# Designing a nanobody against a Pseudomonas Rap1a domain protein

The target is a Rap1a immunity protein domain-containing protein from Pseudomonas.

Target sequence: MKPKILLAFVLVACCWGESAMAKGSQLLQQCQETLLIFDGGTSKHPADAARCLGTINGTVDGLDIANSFYSDQVKKDLPPVICWPDEAVTKDQSVRIIVKYLREHPEKLHMGNSLLITLALVSAFPCGKG

Starting nanobody, numbered sequentially along the chain: QVQLVESGGGMVQPGGSLRLSCAASGFISRYDSSSWVRRAPGKGPEWVSYINYDGSKIIYADSVKGRFTISRDNAKNTLYLQMNSLKPEDTALYYCARILRRLYTVDVYWGQGTQVTVSS

In silico complex, binder last:
């Protein structure tokens, strides 16, 4: 195999498997695998199903950590980005919220995963609506 | 790390009033929701009142409606229960609860309780 062809295959493989490819279209594919499992089926791509849950969890953890850091720096509790309901949201519910948002917004599927997860969760659980 | 301290309990005549306070220390979000819960002697816990993070949603148990008022001062990180027209049946250990909601989990922090005794 010529070196240029090998380099092109490596670059394509890296882009498909890495966060540099982490856009809404990939998130939608991954979370659809998660829903197959939640609906009692099997997934041919269990790593993608796990990545969906990990990306949701990592996004929310990042928002919480950032809020903590800035609240401490300014000596004031900053308002939350997402206002969770009194009952705990299940993993099943969170994935369905994300998939619904992505399916309803094809014009946004080129955007980053964490942004789209944040927009979906803020839309589902807005602050200031008591 | 998170600590809730209730105060304002005591002995009072029927028809009297008390104001309970619950001061939070340590890290706790001002955007949590809160409840008062009471336990009468020999009884199980009874939910009394709820307030959401900004005070826009408030709920009372039927047994205290019209007599008790829950409020919060987020700048002081303090929850209040104003209790008017007290009855002997209101005699209990009163606990505050602060409810921190996160993705997939709900954490509840409890105080040690403050005693309210209504007797002639």
């Amino acid at each position: 195999m010529k070196p240029k062809i090998l380099l092109a295959f490596v670059l394509v493989a890296c882009c498909w498997g890495e966060s540099a490819m982490a856009k809404g279209s990939q998130l939608l594919q991954q979370c659809q695998e998660t829903l197959l499992i939640f609906d009692g089926g099997t997934s041919k791509h269990p790593a993608d199903a796990a990545r969906c849950l990990g990306t949701i969890n990592g996004t929310v953890d990042g928002l919480d950590i950032a809020n903590s850091f800035y609240s401490d720096q300014v000596k004031k509790d900053l308002p939350p980005v997402i206002c969770w309901p009194d009952e705990a949201v299940t993993k099943d519910q969170s994935v369905r919220i994300i998939v619904k948002y992505l399916r309803e917004h094809p014009e946004k599927l080129h955007m980053g995963n964490s942004l789209l997860i944040t927009l979906a969760l803020v839309s589902a659980f807005p602050c200031g609506k008591g | 790390q998170v600590q809730l301290v209730e105060s304002g309990g005591g002995m009072v005549q029927p028809g009297g009033s008390l104001r309970l306070s619950c001061a939070a220390s340590g890290f706790i979000s001002r955007y949590d929701s809160s409840s008062w819960v009471r336990r009468a002697p020999g009884k199980g816990p009874e939910w009394v009142s709820y307030i959401n993070y900004d005070g826009s949603k408030i709920i009372y148990a039927d047994s205290v409606k019209g007599r008790f008022t829950i409020s919060r001062d987020n700048a002081k990180n303090t929850l209040y229960l104003q209790m008017n027209s007290l009855k002997p049946e209101d005699t209990a250990l009163y606990y505050c609860a602060r409810i921190l909601r996160r993705l997939y989990t709900v954490d509840v922090y409890w105080g040690q309780g403050t005693q309210v005794t209504v007797s002639s």

The structures and binding effects described here are all computed predictions, and none has been measured.

1. Y31M+L103A comes out behind the starting design in the prediction. The nanobody's Y31 (CDR1) rests on target P79 and P80, and its L103 (CDR3) sits against target I56, N57, V60 and W84. Alanine probably leaves that largely hydrophobic patch underfilled, but the variant has no reliable pose, and either mutation could be responsible.

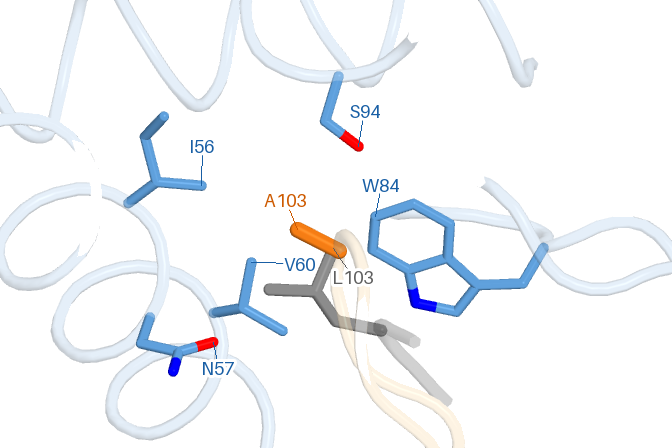
L103A near target I56, V60 and W84, with the old side chain gray, the new one orange and target residues blue. Here and below, any dashes link polar atoms that lie close in one sampled model; only those that persist from model to model count as bonds in the text.

2. R30Y+Y50R+V106W also falls behind. In the starting nanobody, R30 (CDR1) forms a salt bridge with target D77, Y50 (CDR2) grazes target D86, and V106 (CDR3) leans on target A88. Tyrosine cannot preserve the charge pair and tryptophan may be too bulky, though the new contacts are uncertain.

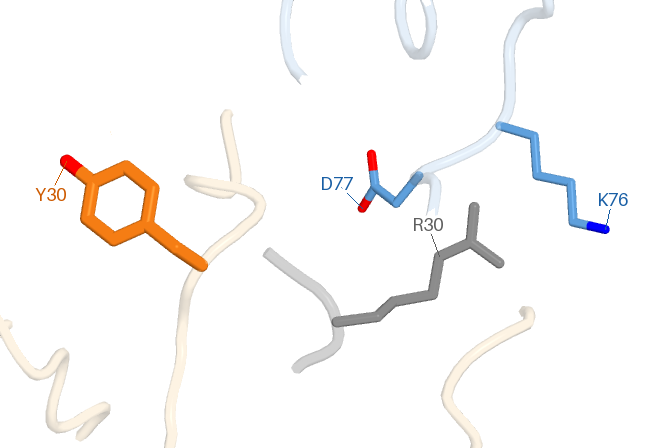
R30Y, overlaid on the earlier pose, beside target K76 and D77.

3. The prediction puts Y53H+L103F+Y104W behind. Nanobody Y53 (CDR2) only brushes target C83 and C127, while Y104 (CDR3) lies along target T90 and K91 and hydrogen-bonds to S94. Enlarging both L103 and Y104 could crowd the loop, but there is no dependable pose to confirm it.

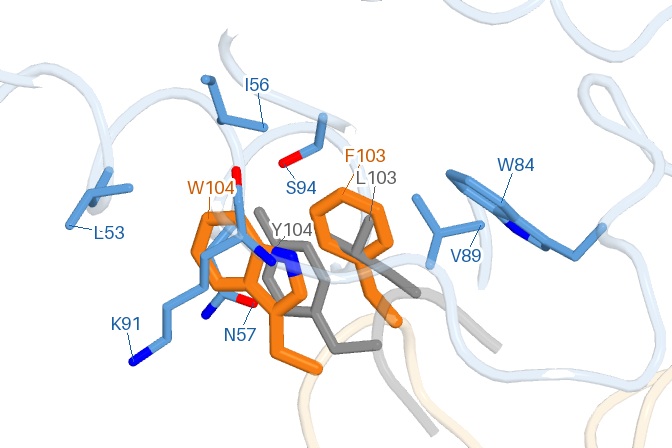
Y104W and L103F among target I56, W84, K91 and S94.

4. R101Y+V106P lands far behind. R101 in CDR3 lies against target W84, hydrogen-bonds to the P85 backbone and pairs with D86. Tyrosine gives up the positive charge, and proline may distort the loop near target A88. The variant cannot be placed with confidence, so both explanations are inferences.

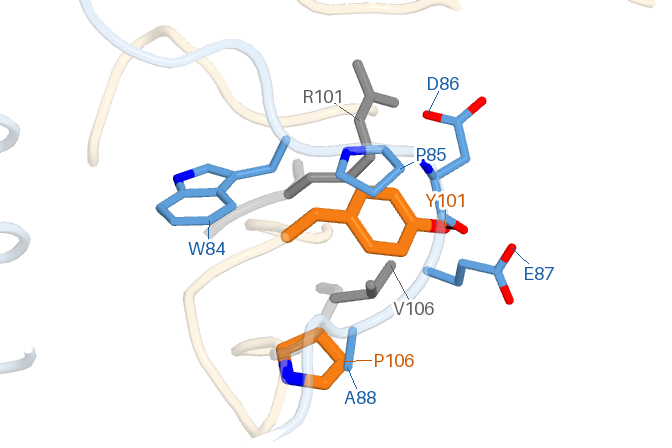
R101Y and V106P with target W84, P85, D86 and A88.

5. Y104H+V106A trails the starting design, which is still the current lead. Both CDR3 side chains shrink, plausibly costing the hydrogen bond to target S94 and the packing against target A88. Where the replacements sit is unresolved.

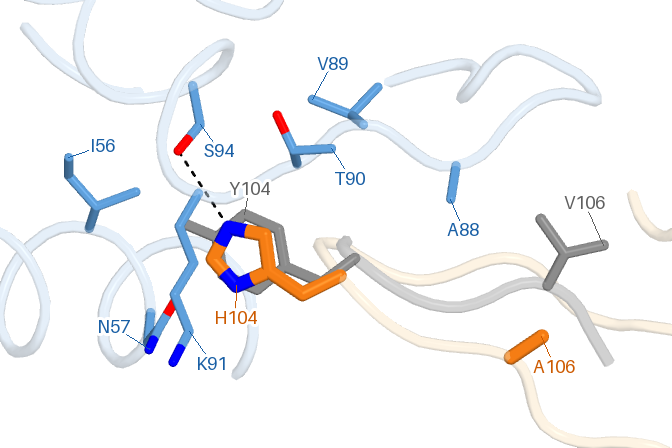
Y104H and V106A near target A88, T90, K91 and S94.

6. S29K+Y31A+Y104E comes out ahead in the prediction and becomes the current lead. The new E104 loses the bond to target S94 but makes a salt bridge with target K91 and a backbone hydrogen bond with V89. In CDR1, A31 lets go of the target's prolines, and K29 skims target S68 and D77. The pose also shifts: nanobody F27 gains target S68, F69 and D72, while R30 leaves target D77 and V106 leaves target A88. The new charge pair is a plausible contributor, but no mutation is isolated, and all three carry forward.

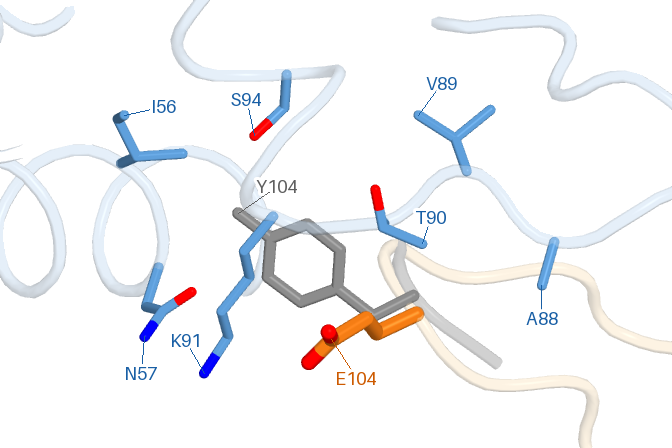
Y104E beside target V89, T90, K91 and S94.

7. G26N+S56Y+K57N finishes behind the current lead. Nanobody G26 (CDR1) lightly touches target D72 and K75. In CDR2, S56 has no stable partner and K57 pairs with target D86. Losing that salt bridge is the simplest explanation, although no trustworthy pose emerges.

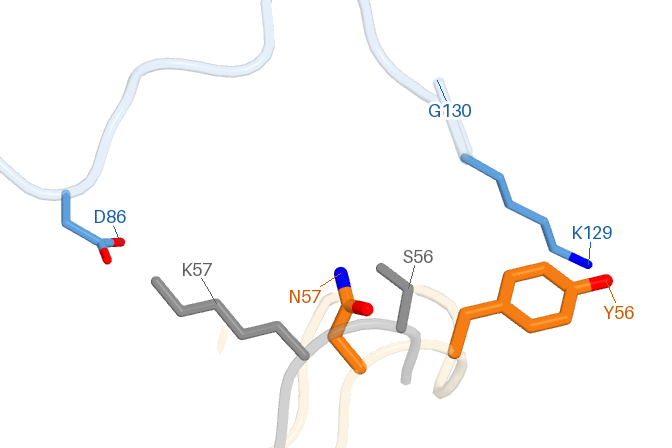
S56Y and K57N with target D86, K129 and G130.

8. With A31Y+R102G+E104Y, the design drops far behind and has no settled pose. Restoring both original tyrosines removes the charge pair with target K91, and glycine in CDR3 removes R102's salt bridge to target D64. The tyrosines may also fit the shifted interface poorly.

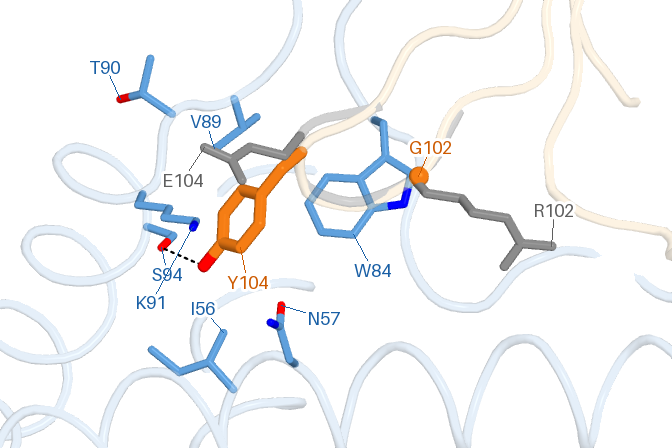
E104Y and R102G near target W84, V89, T90 and K91.

9. K29S+R102G+V108T comes out about level and is not kept. Nanobody position 29 remains a glancing contact, and 108 (CDR3) has no steady partner either way. G102 exchanges the salt bridge with target D64 for a faint touch on W84, and CDR1 loses some packing on target S71 and P80. R102 therefore looks dispensable, which points to the tyrosines as the likelier problem in variant 8.

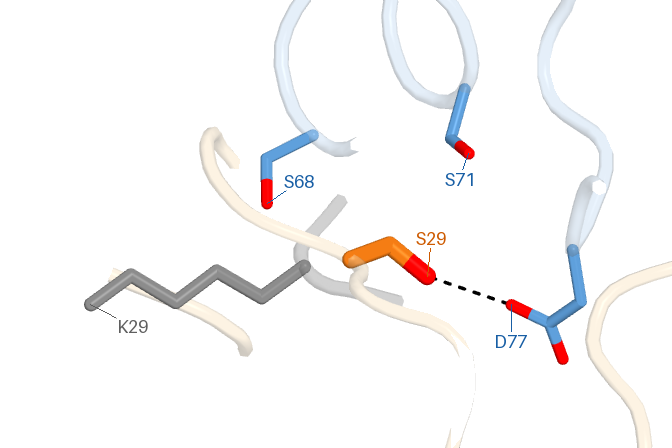
K29S beside target S68, S71 and D77.

10. I28N+D54F roughly ties with the current lead, which stays. Nanobody I28 (CDR1) contacts target S71 and D72, whereas N28 hydrogen-bonds to target D77. In CDR2, D54 has no regular contact, but F54 reaches target P79, P80 and C127. The added nonpolar packing may offset a loss at 28, or both mutations may be neutral.

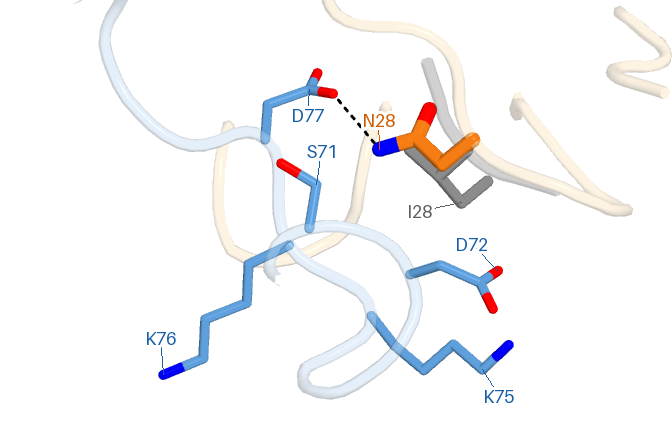
I28N among target S71, D72 and D77.

11. I28T+R101S comes out behind in the prediction. Nanobody T28 no longer holds target S71 and D72. S101 still touches target W84 and bonds to the P85 backbone, but cannot form the salt bridge with D86. CDR1 also loses packing on target N67, S68 and F69. New contacts from nanobody S33 to target D86, and from V106 to target E87 and A88, apparently fail to compensate.

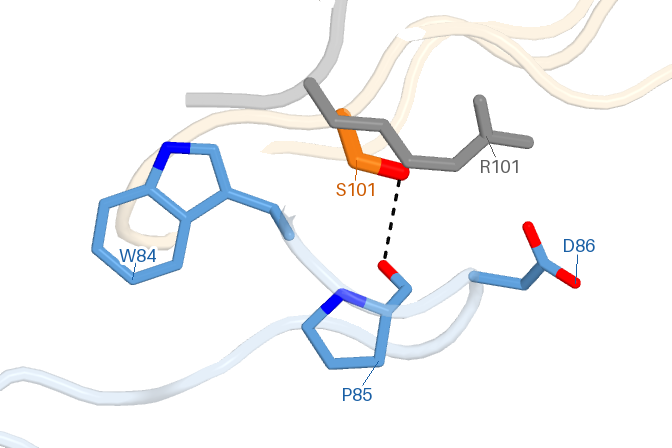
R101S with target W84, P85 and D86.

12. R30L+A31G+Y53I ends up far behind. In the current lead, R30 pairs with target D64, hydrogen-bonds to N67 and touches P80. Nanobody Y53 covers target L78, P79 and P80 and bonds to the D77 backbone. Leucine and isoleucine side chains cannot supply those polar interactions, and glycine may loosen CDR1, though the variant's placement is uncertain.

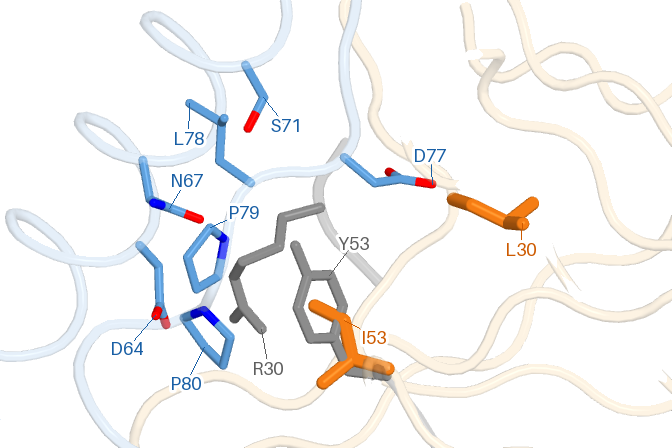
R30L and Y53I, overlaid on the earlier pose, near target D64, N67, P79 and P80.

13. The prediction places F27H+R30N far behind too, without a reliable pose. Histidine offers a smaller, more polar ring to target S68, F69 and D72, and asparagine has no charge to pair with target D64. Together with variant 12, this suggests that nanobody R30 matters, although it never changes alone.

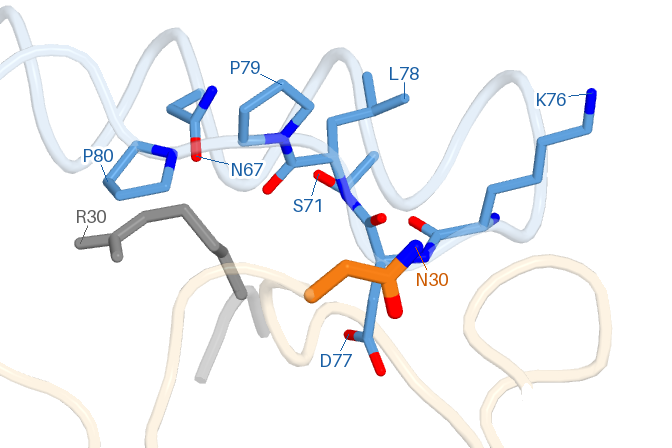
R30N, overlaid on the earlier pose, beside target N67, S71 and P80.

14. D32F+Y50V+R98Q falls far behind. Nanobody D32 (CDR1) only grazes target P80 and W84, but Y50 hydrogen-bonds to target D86 and R98 (CDR3) forms a salt bridge with target D77. Taking partners from both aspartates is a likely cost, though the new arrangement cannot be modelled confidently.

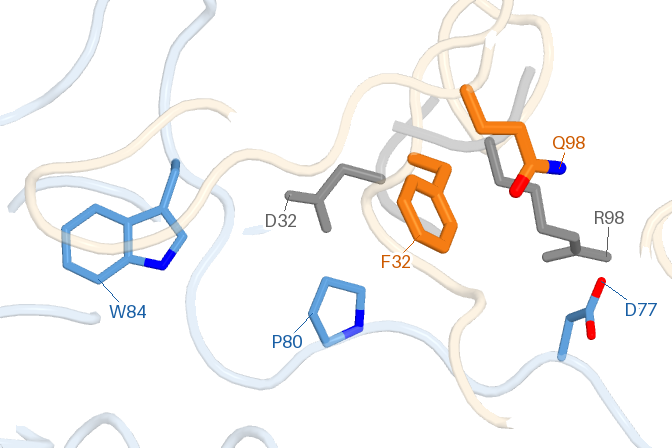
D32F and R98Q with target D77, P80 and W84.

15. S34A+Y53W comes out far ahead in the prediction, and both mutations are kept. Nanobody W53 gives up tyrosine's hydrogen bond to target D77 and its contact with L78, instead spanning P79, P80, C83 and C127. The larger ring plausibly suits this nonpolar surface. CDR1 gains backbone pairing, from I28 to target D72 and from A31 to target L78, and A31 also rests on target D77. Position 34 (CDR1) has no stable contact before or after, so tryptophan is the likelier cause, but alanine could help indirectly.

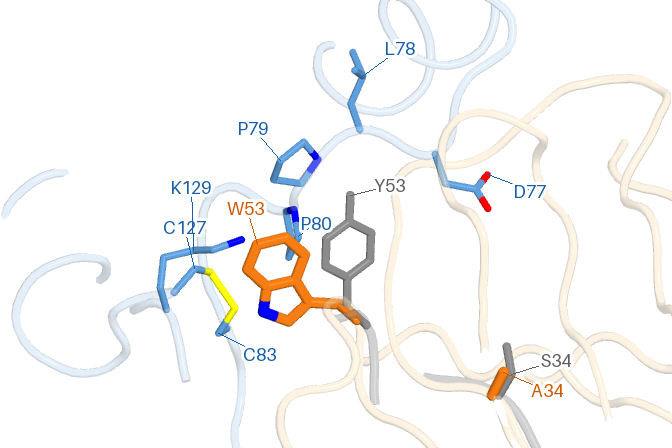
Y53W and S34A with target P79, P80, C83 and C127.

The best design overall is variant 15, which carries S29K+Y31A+S34A+Y53W+Y104E and is predicted to be far ahead of the start, with a confidently modelled interface.

Final sequence: QVQLVESGGGMVQPGGSLRLSCAASGFIKRADSASWVRRAPGKGPEWVSYINWDGSKIIYADSVKGRFTISRDNAKNTLYLQMNSLKPEDTALYYCARILRRLETVDVYWGQGTQVTVSS

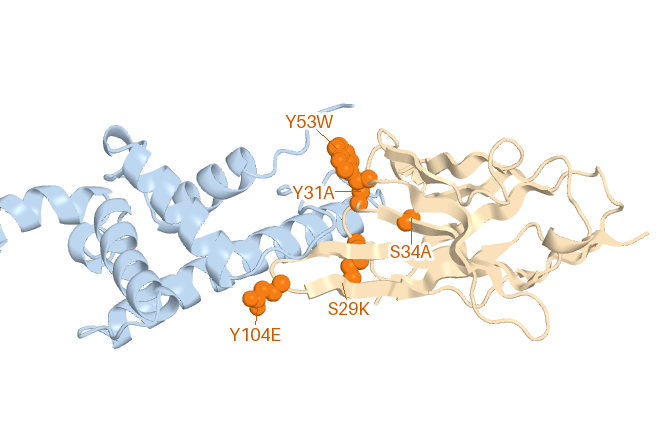
The final complex, with the target pale blue, the nanobody pale orange and side chains that differ from the start as orange spheres.

The predictions favor a binder that combines complementary charges with nonpolar packing. Basic side chains meet the target's aspartates: R30 pairs with target D64, R98 with target D77, and K57 and R101 with target D86. Glutamate at 104 appears to suit target V89 to K91, although the final model shows backbone-directed hydrogen bonds and packing there without the earlier salt bridge. Framework N74 and N77 add hydrogen bonds to target D77.

For packing, the favored design has a large aromatic at 53 over target P79, P80, C83 and C127. Its hydrophobic F27 and I28 follow the target helix around S68 to D72, and its L103 sits against target V60, W84 and V89. Nanobody positions 29, 102 and 108 look tolerant. The predictions argue against neutralizing the paired basic residues, making 27 polar, resizing L103 or restoring both tyrosines at 31 and 104. Since every variant combines mutations, each of these preferences remains an inference.